# Fitting a helical minibinder to the face of a beta-helix

A beta-helix presents a difficult chemical problem, because its stacked strands form a broad face with little in the way of a pocket. A binder must cover the exposed nonpolar side chains while accommodating the acidic and basic groups around them. The target here was a right-handed parallel beta-helix repeat-containing protein from Methylocystis, possibly a single domain of it, and the binder was a helical protein of 66 residues. All structures and outcomes came from a prediction model, so real binding may differ.

Target sequence: MGEMTLVQDEEFMESGGRFAALPGETIFAYCSFDDFEISRPSVEGAIIGCAFTRVTWYWELFNTALILDTTFENCVFQGCSFRSVDFVNCTFKRCRFELDNLGGACLFDDCRVVESAFEDCVFVKDERPGAGPLFSKNRFYGCTQRGTRGERPPFD

Starting binder sequence: MDKFLKRLENLIEMMENGSFFSSKLANMIHDLISKVEDYPDDPDVIEIFSSVIKVFIEIVKKARKK

The predicted pose of the binder on its target:
């Protein structure tokens, strides 16, 4: 059993160097990420009290991660998958969940979303025949949304 | 619920014994306690909050390392 890596109170403004070298199970606490492209194998640890502003996630897999007290503002997720992720007290403001370069949509599968808000977000659906839903098997508790465009998260 | 409260007690004890205090972490713990009261019998929510406590425990453990 290895210890989890903890990164706290740091500001990241580029994807190279230290950030790229961190393990997938890293815990980020009270960090900020600004104007930044994320290119990691996966996000498997925890994101706690962080702020992402103008961050682009391409083909990122969020796998069993915990995301708590975190704000995503003006972020773009291109073809990202969120699998069995727990979101608690998170805010997505003016975020876009877009298709990747091959037309694949984002996927939220088996996530649990608690007390989180989606404001002015866009969820672009893959309209090709046979494409799966953008939201599958998720559970939502106390969530809110306003100004959603595209496929709506299935709560209200 | 009993398991969740026990884990919360353990977290508080670890913070006190380690002389560790973080206003950010304390605020998050306070928010967590408040939200638990909104979902007292939901097994999914209890499980999620238990996972949050486990992560908080790891943060406290790391803060005590030299």
């Amino acid at each position: 059993m290895g210890e989890m890596t903890l990164v706290q109170d740091e500001e990241f403004m580029e994807s190279g160097g230290r950030f790229a070298a961190l393990p997938g199970e890293t815990i980020f606490a009270y960090c900020s990420f600004d104007d930044f492209e994320i290119s990691r194998p996966s996000v498997e640890g925890a994101i706690i009290g962080c702020a992402f502003t103008r961050v682009t996630w391409y083909w990122e897999l969020f796998n069993t991660a915990l995301i708590l007290d975190t704000t995503f503002e003006n972020c773009v997720f291109q073809g990202c998958s969120f699998r069995s992720v727990d979101f608690v007290n998170c805010t997505f403001k003016r975020c876009r969940f877009e298709l990747d370069n091959l037309g694949g949509a984002c996927l939220f599968d088996d996530c649990r979303v608690v007390e989180s808000a989606f404001e002015d977000c866009v969820f672009v659906k893959d309209e090709r025949p046979g494409a799966g839903p953008l939201f599958s098997k998720n559970r939502f508790y106390g969530c809110t949304q306003r100004g959603t465009r595209g496929e709506r998260p299935p709560f209200d | 619920m009993d398991k969740f409260l026990k884990r919360l007690e353990n977290l508080i004890e670890m913070m006190e014994n380690g002389s560790f205090f973080s206003s950010k972490l304390a605020n998050m713990i306070h928010d967590l306690i408040s939200k638990v009261e909104d979902y007292p019998d939901d097994p999914d929510v209890i499980e999620i909050f238990s996972s949050v406590i486990k992560v908080f425990i790891e943060i406290v453990k790391k803060a005590r390392k030299k």

In the starting model, the binder's third helix lay across the target's strands, with Val52, Val55 and Phe56 against a patch formed by the target's Ile27, Ile48, Leu66 and Leu68. The second helix ran past the target's Tyr30 toward Glu115, and the loop between these helices met the target's Tyr141. Each trial edited the running best, initially this design, and was compared with it.

## The third helix

The first trial changed aspartate 44 to asparagine, and predicted binding was unchanged. Near the beginning of the third helix, the aspartate had formed a salt bridge with the target's Arg139 and a hydrogen bond with Tyr141, while also touching Arg112. The neutral amide only grazed these residues. The polar contacts apparently contributed little net benefit, as is common where water competes for them. The edit was not kept.

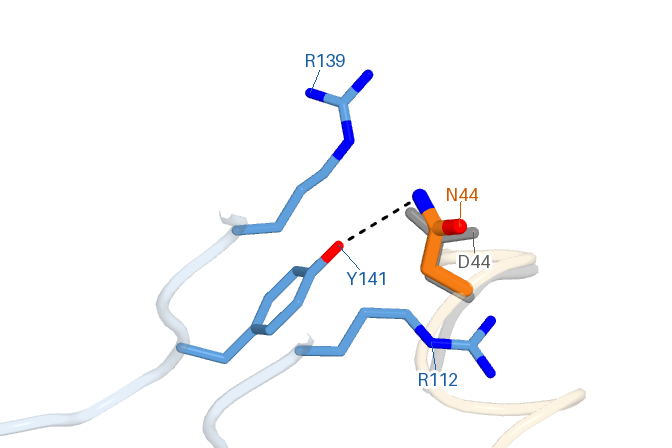
Aspartate 44 to asparagine, with the old side chain in gray, the new one in orange and the target's Arg112, Arg139 and Tyr141 in blue. Each close-up shows one of several predicted models, with close polar atoms joined by dashes; the text follows the consensus of the predictions, so the two can differ.

Changing lysine 65 to leucine also left predicted binding where it was. Neither side chain made a lasting contact with the target from the far end of the third helix, so the added hydrophobicity presumably had nothing to act on. The starting design remained the running best.

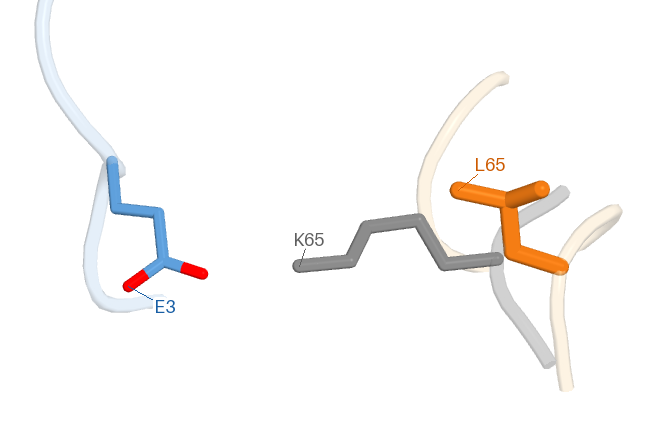
Lysine 65 to leucine, shown with the target's Glu3.

The next trial changed serine 51 to arginine and produced a large predicted gain. From the middle of the third helix, the short serine had scarcely reached the target's Leu66. Arginine lay against that leucine, formed a salt bridge with the target's Asp86 and donated a hydrogen bond to the backbone of Thr64. Its combination of a long aliphatic stem and a charged tip probably suited this boundary between nonpolar and acidic surface, despite the like charge of the target's Arg112 nearby.

The binder's loop also adjusted: Tyr39 met the target's Val114 and gave up a hydrogen bond to Glu115, Pro40 touched Tyr141, and Asp42 hydrogen-bonded to that tyrosine. This design became the running best.

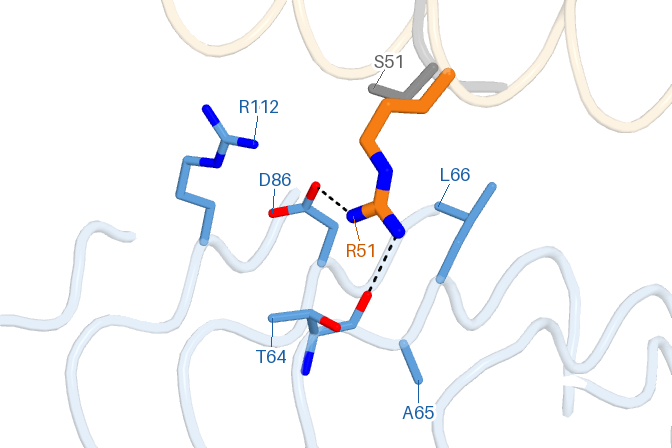
Serine 51 to arginine among the target's Thr64, Ala65, Leu66, Asp86 and Arg112.

## The second helix and the connecting loop

Changing leucine 25 to phenylalanine reduced predicted binding. The leucine, in the second helix, had only brushed the target's Tyr30, whereas the aromatic ring rested against it. However, the binder shifted, and its loop lost the contacts of Tyr39 with the target's Val114 and of Pro40 with Tyr141, as well as Asp42's hydrogen bond. The closer local contact may have come at the expense of the overall fit, and leucine was retained.

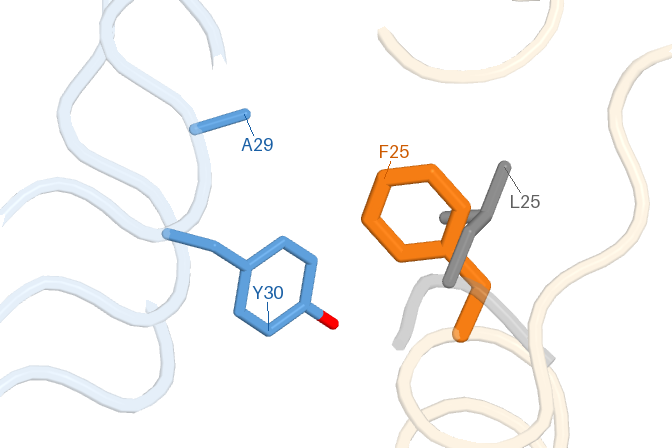
Leucine 25 to phenylalanine beside the target's Ala29 and Tyr30.

A predicted loss also followed the edit of tyrosine 39 to histidine. This loop tyrosine had leaned against the target's Val114 and Glu115. Histidine hydrogen-bonded to Glu115 and touched Tyr141 but left Val114, and the binder's Pro40 and Asp42 lost their contact and hydrogen bond, respectively, with Tyr141. The smaller, more polar ring may have covered this edge less well, although the contacts did not settle the cause. The edit was discarded.

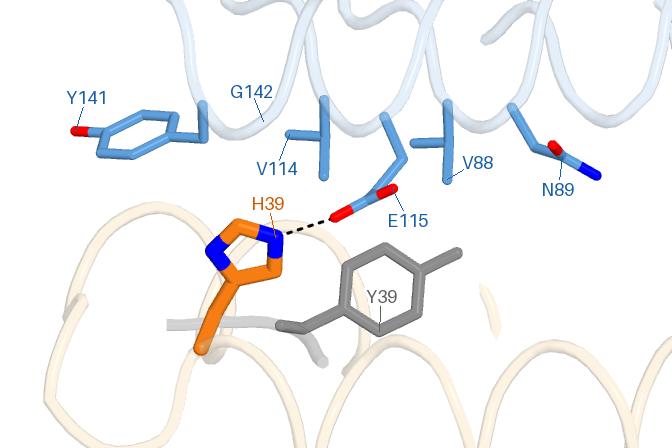
Tyrosine 39 to histidine near the target's Val114, Glu115 and Tyr141.

One trial combined serine 22 to lysine, lysine 24 to valine, aspartate 42 to valine and isoleucine 59 to leucine, and predicted binding fell. Lys22 found no steady partner. Val24 kept a contact with the target's Tyr30 but could not sustain the salt bridge to Asp9, and Val42 touched Tyr141 without the former hydrogen bond. Leu59 met the target's Leu6 much as isoleucine had. The missing polar interactions were plausible causes, but no edit was isolated and none was kept.

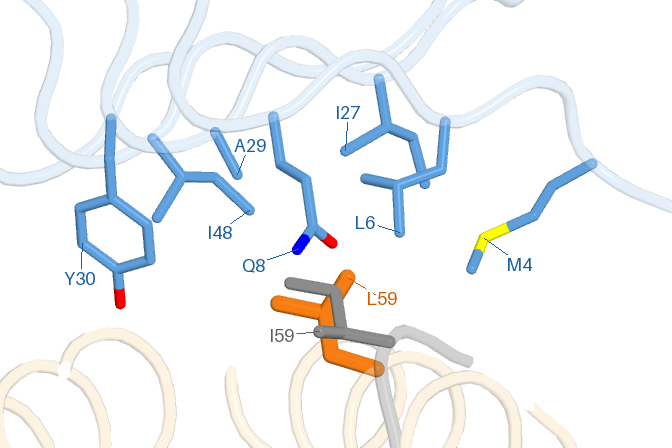
Isoleucine 59 to leucine, with target residues including Leu6, Gln8, Ala29 and Tyr30.

Leucine 25 to aspartate, lysine 35 to tyrosine, proline 40 to valine and isoleucine 48 to leucine together caused a large predicted loss. The binder adopted a different pose in which none of the new side chains held a steady target contact. Previously, its Pro40 had touched the target's Tyr141, and its Ile48 had rested against Asp86 and Arg112. Replacing a loop proline and putting a charge in place of a leucine could each have disturbed the binder's shape. The set was rejected without revealing which edit mattered most.

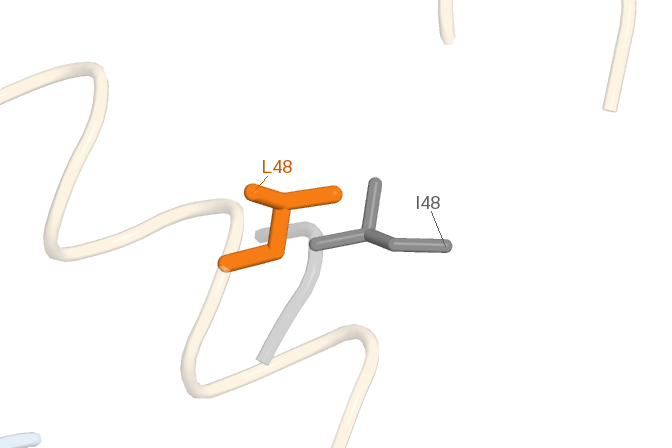
The binder's isoleucine 48 to leucine, with the old binder laid onto the new pose and no target residue close enough to be drawn.

## Charged residues around the hydrophobic patch

Aspartate 44 to asparagine was tried again, now alongside Arg51, and made no appreciable difference to predicted binding. In this background, the aspartate formed salt bridges with both Arg112 and Arg139 of the target. Asparagine gave these up but hydrogen-bonded to Arg112 and Tyr141. Both trials of this edit thus suggested that the negative charge was dispensable. The running best was left as it was.

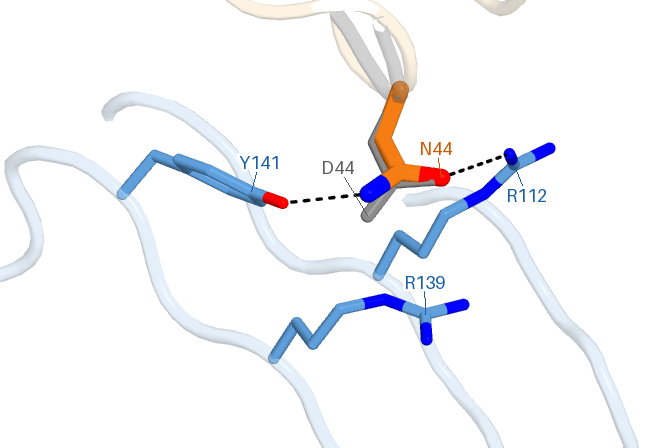
Aspartate 44 to asparagine facing the target's Arg112, Arg139 and Tyr141.

Predicted binding was greatly reduced by the combination of tyrosine 39 to leucine, aspartate 44 to glutamine, the binder's isoleucine 48 to histidine and arginine 51 to asparagine. The model could not place this variant reliably, so its new contacts were unknown. The edits removed the arginine that had paired with the target's Asp86 and put a polar ring in place of the isoleucine beside it. Either could have contributed, as could the other two edits, and all were dropped.

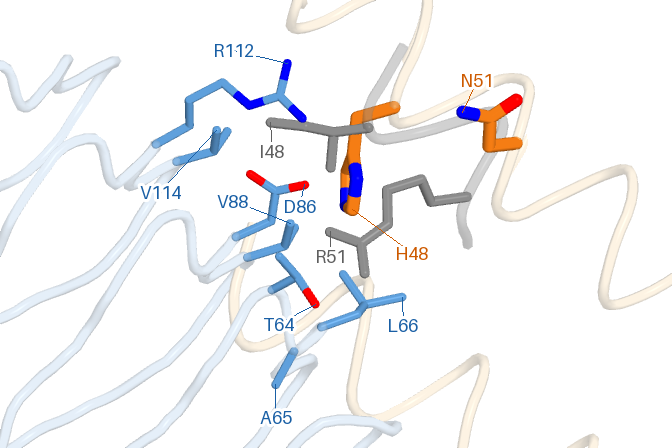
Isoleucine 48 to histidine and arginine 51 to asparagine, laid onto the earlier pose near the target's Leu66, Asp86 and Arg112.

The single edit of methionine 28 to lysine gave a predicted loss. Reaching from the second helix, methionine had spread across the target's Tyr30, Ile48, Leu68 and Asp69. Lysine formed a salt bridge with Asp69 but abandoned the other residues. The ion pair probably could not replace the nonpolar coverage provided by the flexible, uncharged methionine, which stayed in place.

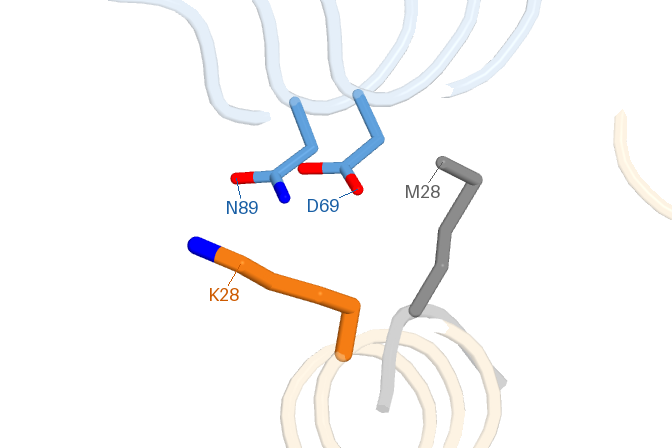
Methionine 28 to lysine near the target's Asp69 and Asn89, with the old binder laid onto the new pose.

When aspartate 38 was changed to lysine, predicted binding was unchanged. At the end of the second helix, the aspartate had lain just within reach of the target's Glu115, and reversing its charge created a salt bridge. The binder's Tyr39 also hydrogen-bonded to Glu115, while the loop lost the contacts of Tyr39 with Val114 and Pro40 with Tyr141. These changes may have offset one another, or the new ion pair may simply have been weak. The edit was not carried forward from this trial.

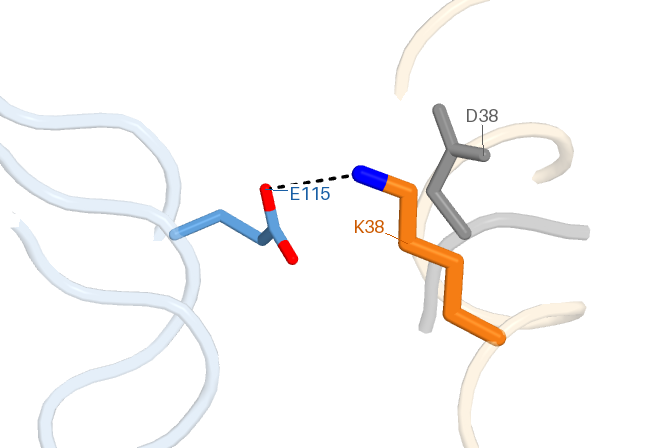
Aspartate 38 to lysine opposite the target's Glu115.

Changing aspartate 42 to leucine lowered predicted binding. Leucine still touched the target's Tyr141 but could not hydrogen-bond to it, and the neighboring Pro40 lost its contact with that ring. Aspartate often stabilizes the turn leading into a helix, so the loss may have reflected loop shape as well as the missing bond. Aspartate was retained.

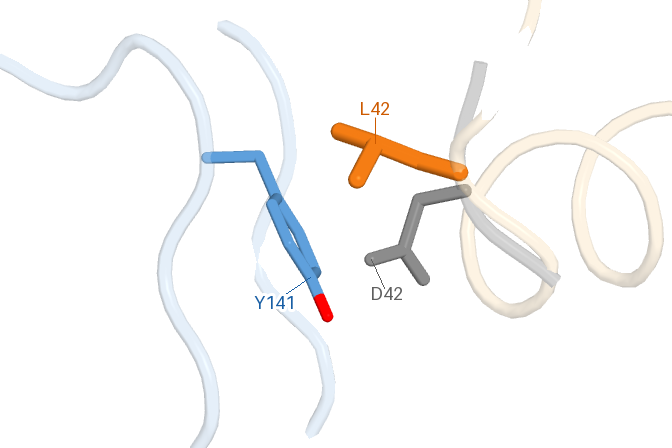
Aspartate 42 to leucine against the target's Tyr141.

## The hydrophobic patch and its flanks

A trial of leucine 25 to tyrosine, methionine 28 to isoleucine, tyrosine 39 to arginine and phenylalanine 56 to tryptophan ended in a large predicted loss. Tyr25 reached the target's Ile48, which Ile28 no longer touched, and Arg39 formed a salt bridge with Glu115. Trp56 had no stable contact where phenylalanine had met the target's Leu68, and the binder's Pro40 and Val45 came away from Tyr141. Larger rings may have fitted poorly between the helices, but their effects could not be separated from the rest. None of these edits was kept.

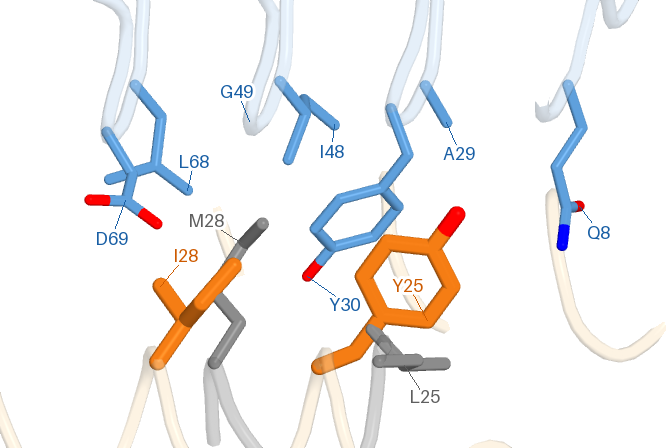
Methionine 28 to isoleucine and leucine 25 to tyrosine near the target's Tyr30, Ile48, Leu68 and Asp69.

Serine 22 to glutamate, lysine 35 to histidine, glutamate 47 to tryptophan and the binder's isoleucine 48 to glutamine sharply reduced predicted binding. No dependable arrangement of the complex emerged. Positions 22 and 35 had made only marginal contacts, whereas Glu47 had formed a salt bridge with the target's Arg112 and the isoleucine had lain against Asp86 and Arg112. The two third-helix edits were therefore the more obvious suspects, though this remained an inference. The variant was set aside.

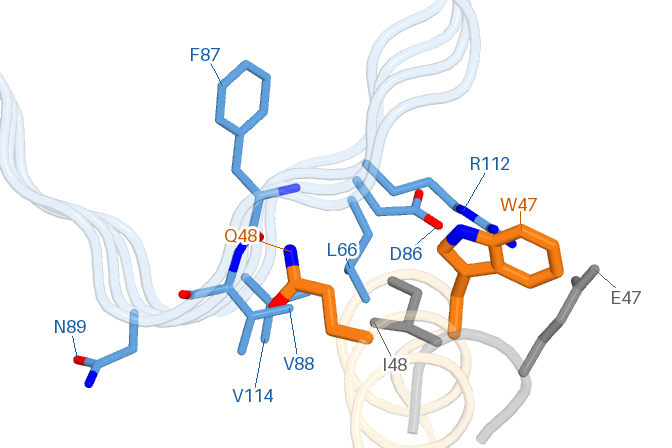
Isoleucine 48 to glutamine and glutamate 47 to tryptophan, laid onto the earlier pose near the target's Asp86, Arg112 and Val114.

Phenylalanine 21 to lysine, lysine 24 to arginine, aspartate 38 to lysine and isoleucine 59 to tyrosine together greatly improved predicted binding. Position 21 remained clear of the target, Arg24 preserved the salt bridge with the target's Asp9 and the contact with Tyr30, and Lys38 paired with Glu115. The clearest difference lay at position 59, late in the third helix. Isoleucine had touched only the target's Leu6, while tyrosine extended over Leu6, Ala29 and Tyr30 and hydrogen-bonded to Gln8.

A ring with a polar tip plausibly suited that mixed surface, but tyrosine was never tested alone, and the lysine at position 38 had been neutral by itself. The loop lost its Tyr39–Val114 and Pro40–Tyr141 contacts and Asp42's hydrogen bond, showing that none was indispensable. All four edits entered the running best.

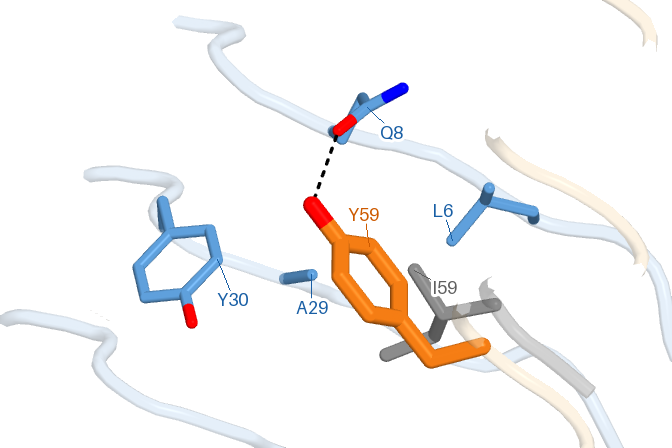
Isoleucine 59 to tyrosine beside the target's Leu6, Gln8, Ala29 and Tyr30.

Tyrosine 39 to lysine, valine 52 to isoleucine, phenylalanine 56 to methionine and glutamate 58 to glutamine brought a large predicted loss. The model gave no trustworthy placement for this binder. In the running best, Tyr39 had hydrogen-bonded to the target's Glu115 and the backbone of Gly142, Val52 had met Leu66 and Leu68, and Phe56 had touched Leu68. Glu58 had only skimmed the target's Ile27. Altering the central packing and a loop anchor at once may have been too disruptive, and the edits were discarded.

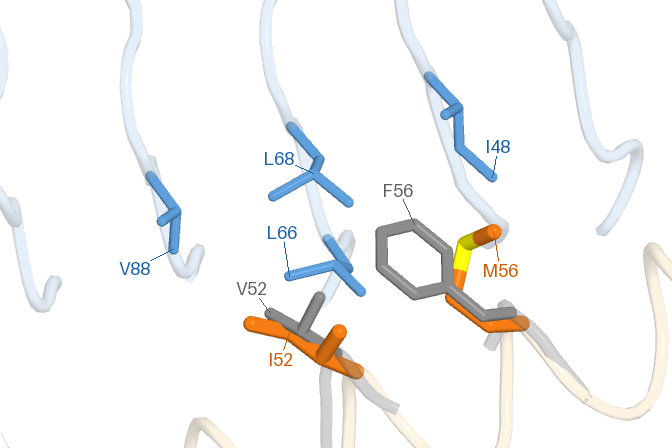
Valine 52 to isoleucine and phenylalanine 56 to methionine, with the target's Ile48, Leu66, Leu68 and Val88.

With lysine 38 to arginine, aspartate 42 to tryptophan, valine 45 to isoleucine and phenylalanine 56 to leucine, predicted binding was reduced. Arg38 kept the salt bridge to the target's Glu115, Trp42 settled against Tyr141, and Ile45 reached Val114 as well as Tyr141. Leu56 touched the target's Ile48 in place of Leu68. These contacts offered no clear explanation for the loss, and the running best stood.

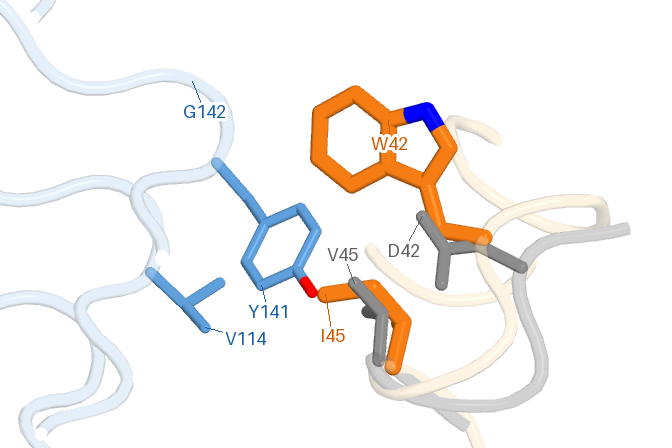
Valine 45 to isoleucine and aspartate 42 to tryptophan near the target's Val114, Tyr141 and Gly142.

## What this surface asks of a binder

The best design overall carried serine 51 to arginine, phenylalanine 21 to lysine, lysine 24 to arginine, aspartate 38 to lysine and isoleucine 59 to tyrosine. Its interface was modelled with confidence, and its predicted binding was far better than that of the starting design.

Final binder sequence: MDKFLKRLENLIEMMENGSFKSSRLANMIHDLISKVEKYPDDPDVIEIFSRVIKVFIEYVKKARKK

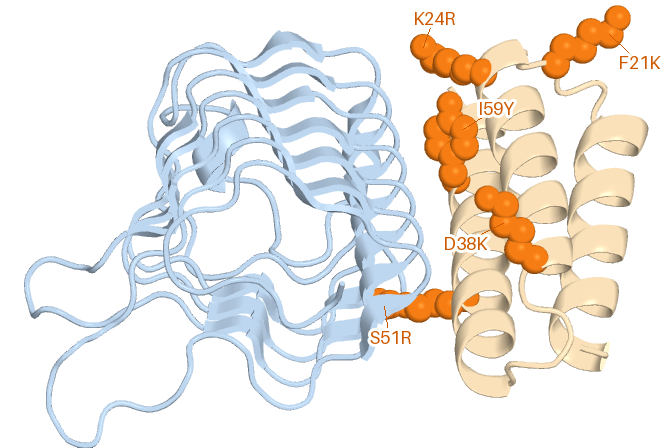
The whole final complex, with the target in pale blue, the binder in pale orange and the side chains that differ from the start as orange spheres.

The predictions favored a nonpolar center, with the binder's Met28, Val52, Val55 and Phe56 covering the target's Ile48, Leu66 and Leu68. Beside this center, they favored side chains able to pack and make polar contacts at once. Arginine at position 51, reaching across the target's Leu66 to Asp86, had the strongest support. Tyrosine at position 59, spanning the target's Leu6, Gln8 and Tyr30, was supported as part of a group. At the edges, the best model used a basic residue at position 24 for the target's Asp9, Tyr39 for Glu115 and Tyr141, and Lys62 for Glu3.

The predictions disfavored lysine at binder position 28, phenylalanine at 25, histidine at 39 and hydrophobic replacements for Asp42. Every variant that altered the binder's Ile48 or Phe56 also lost predicted binding, although always in company with other edits. Removing the charge at position 44 or reversing it at 38 made little difference, so the predictions gave no reason to trade nonpolar coverage for an extra salt bridge at the rim.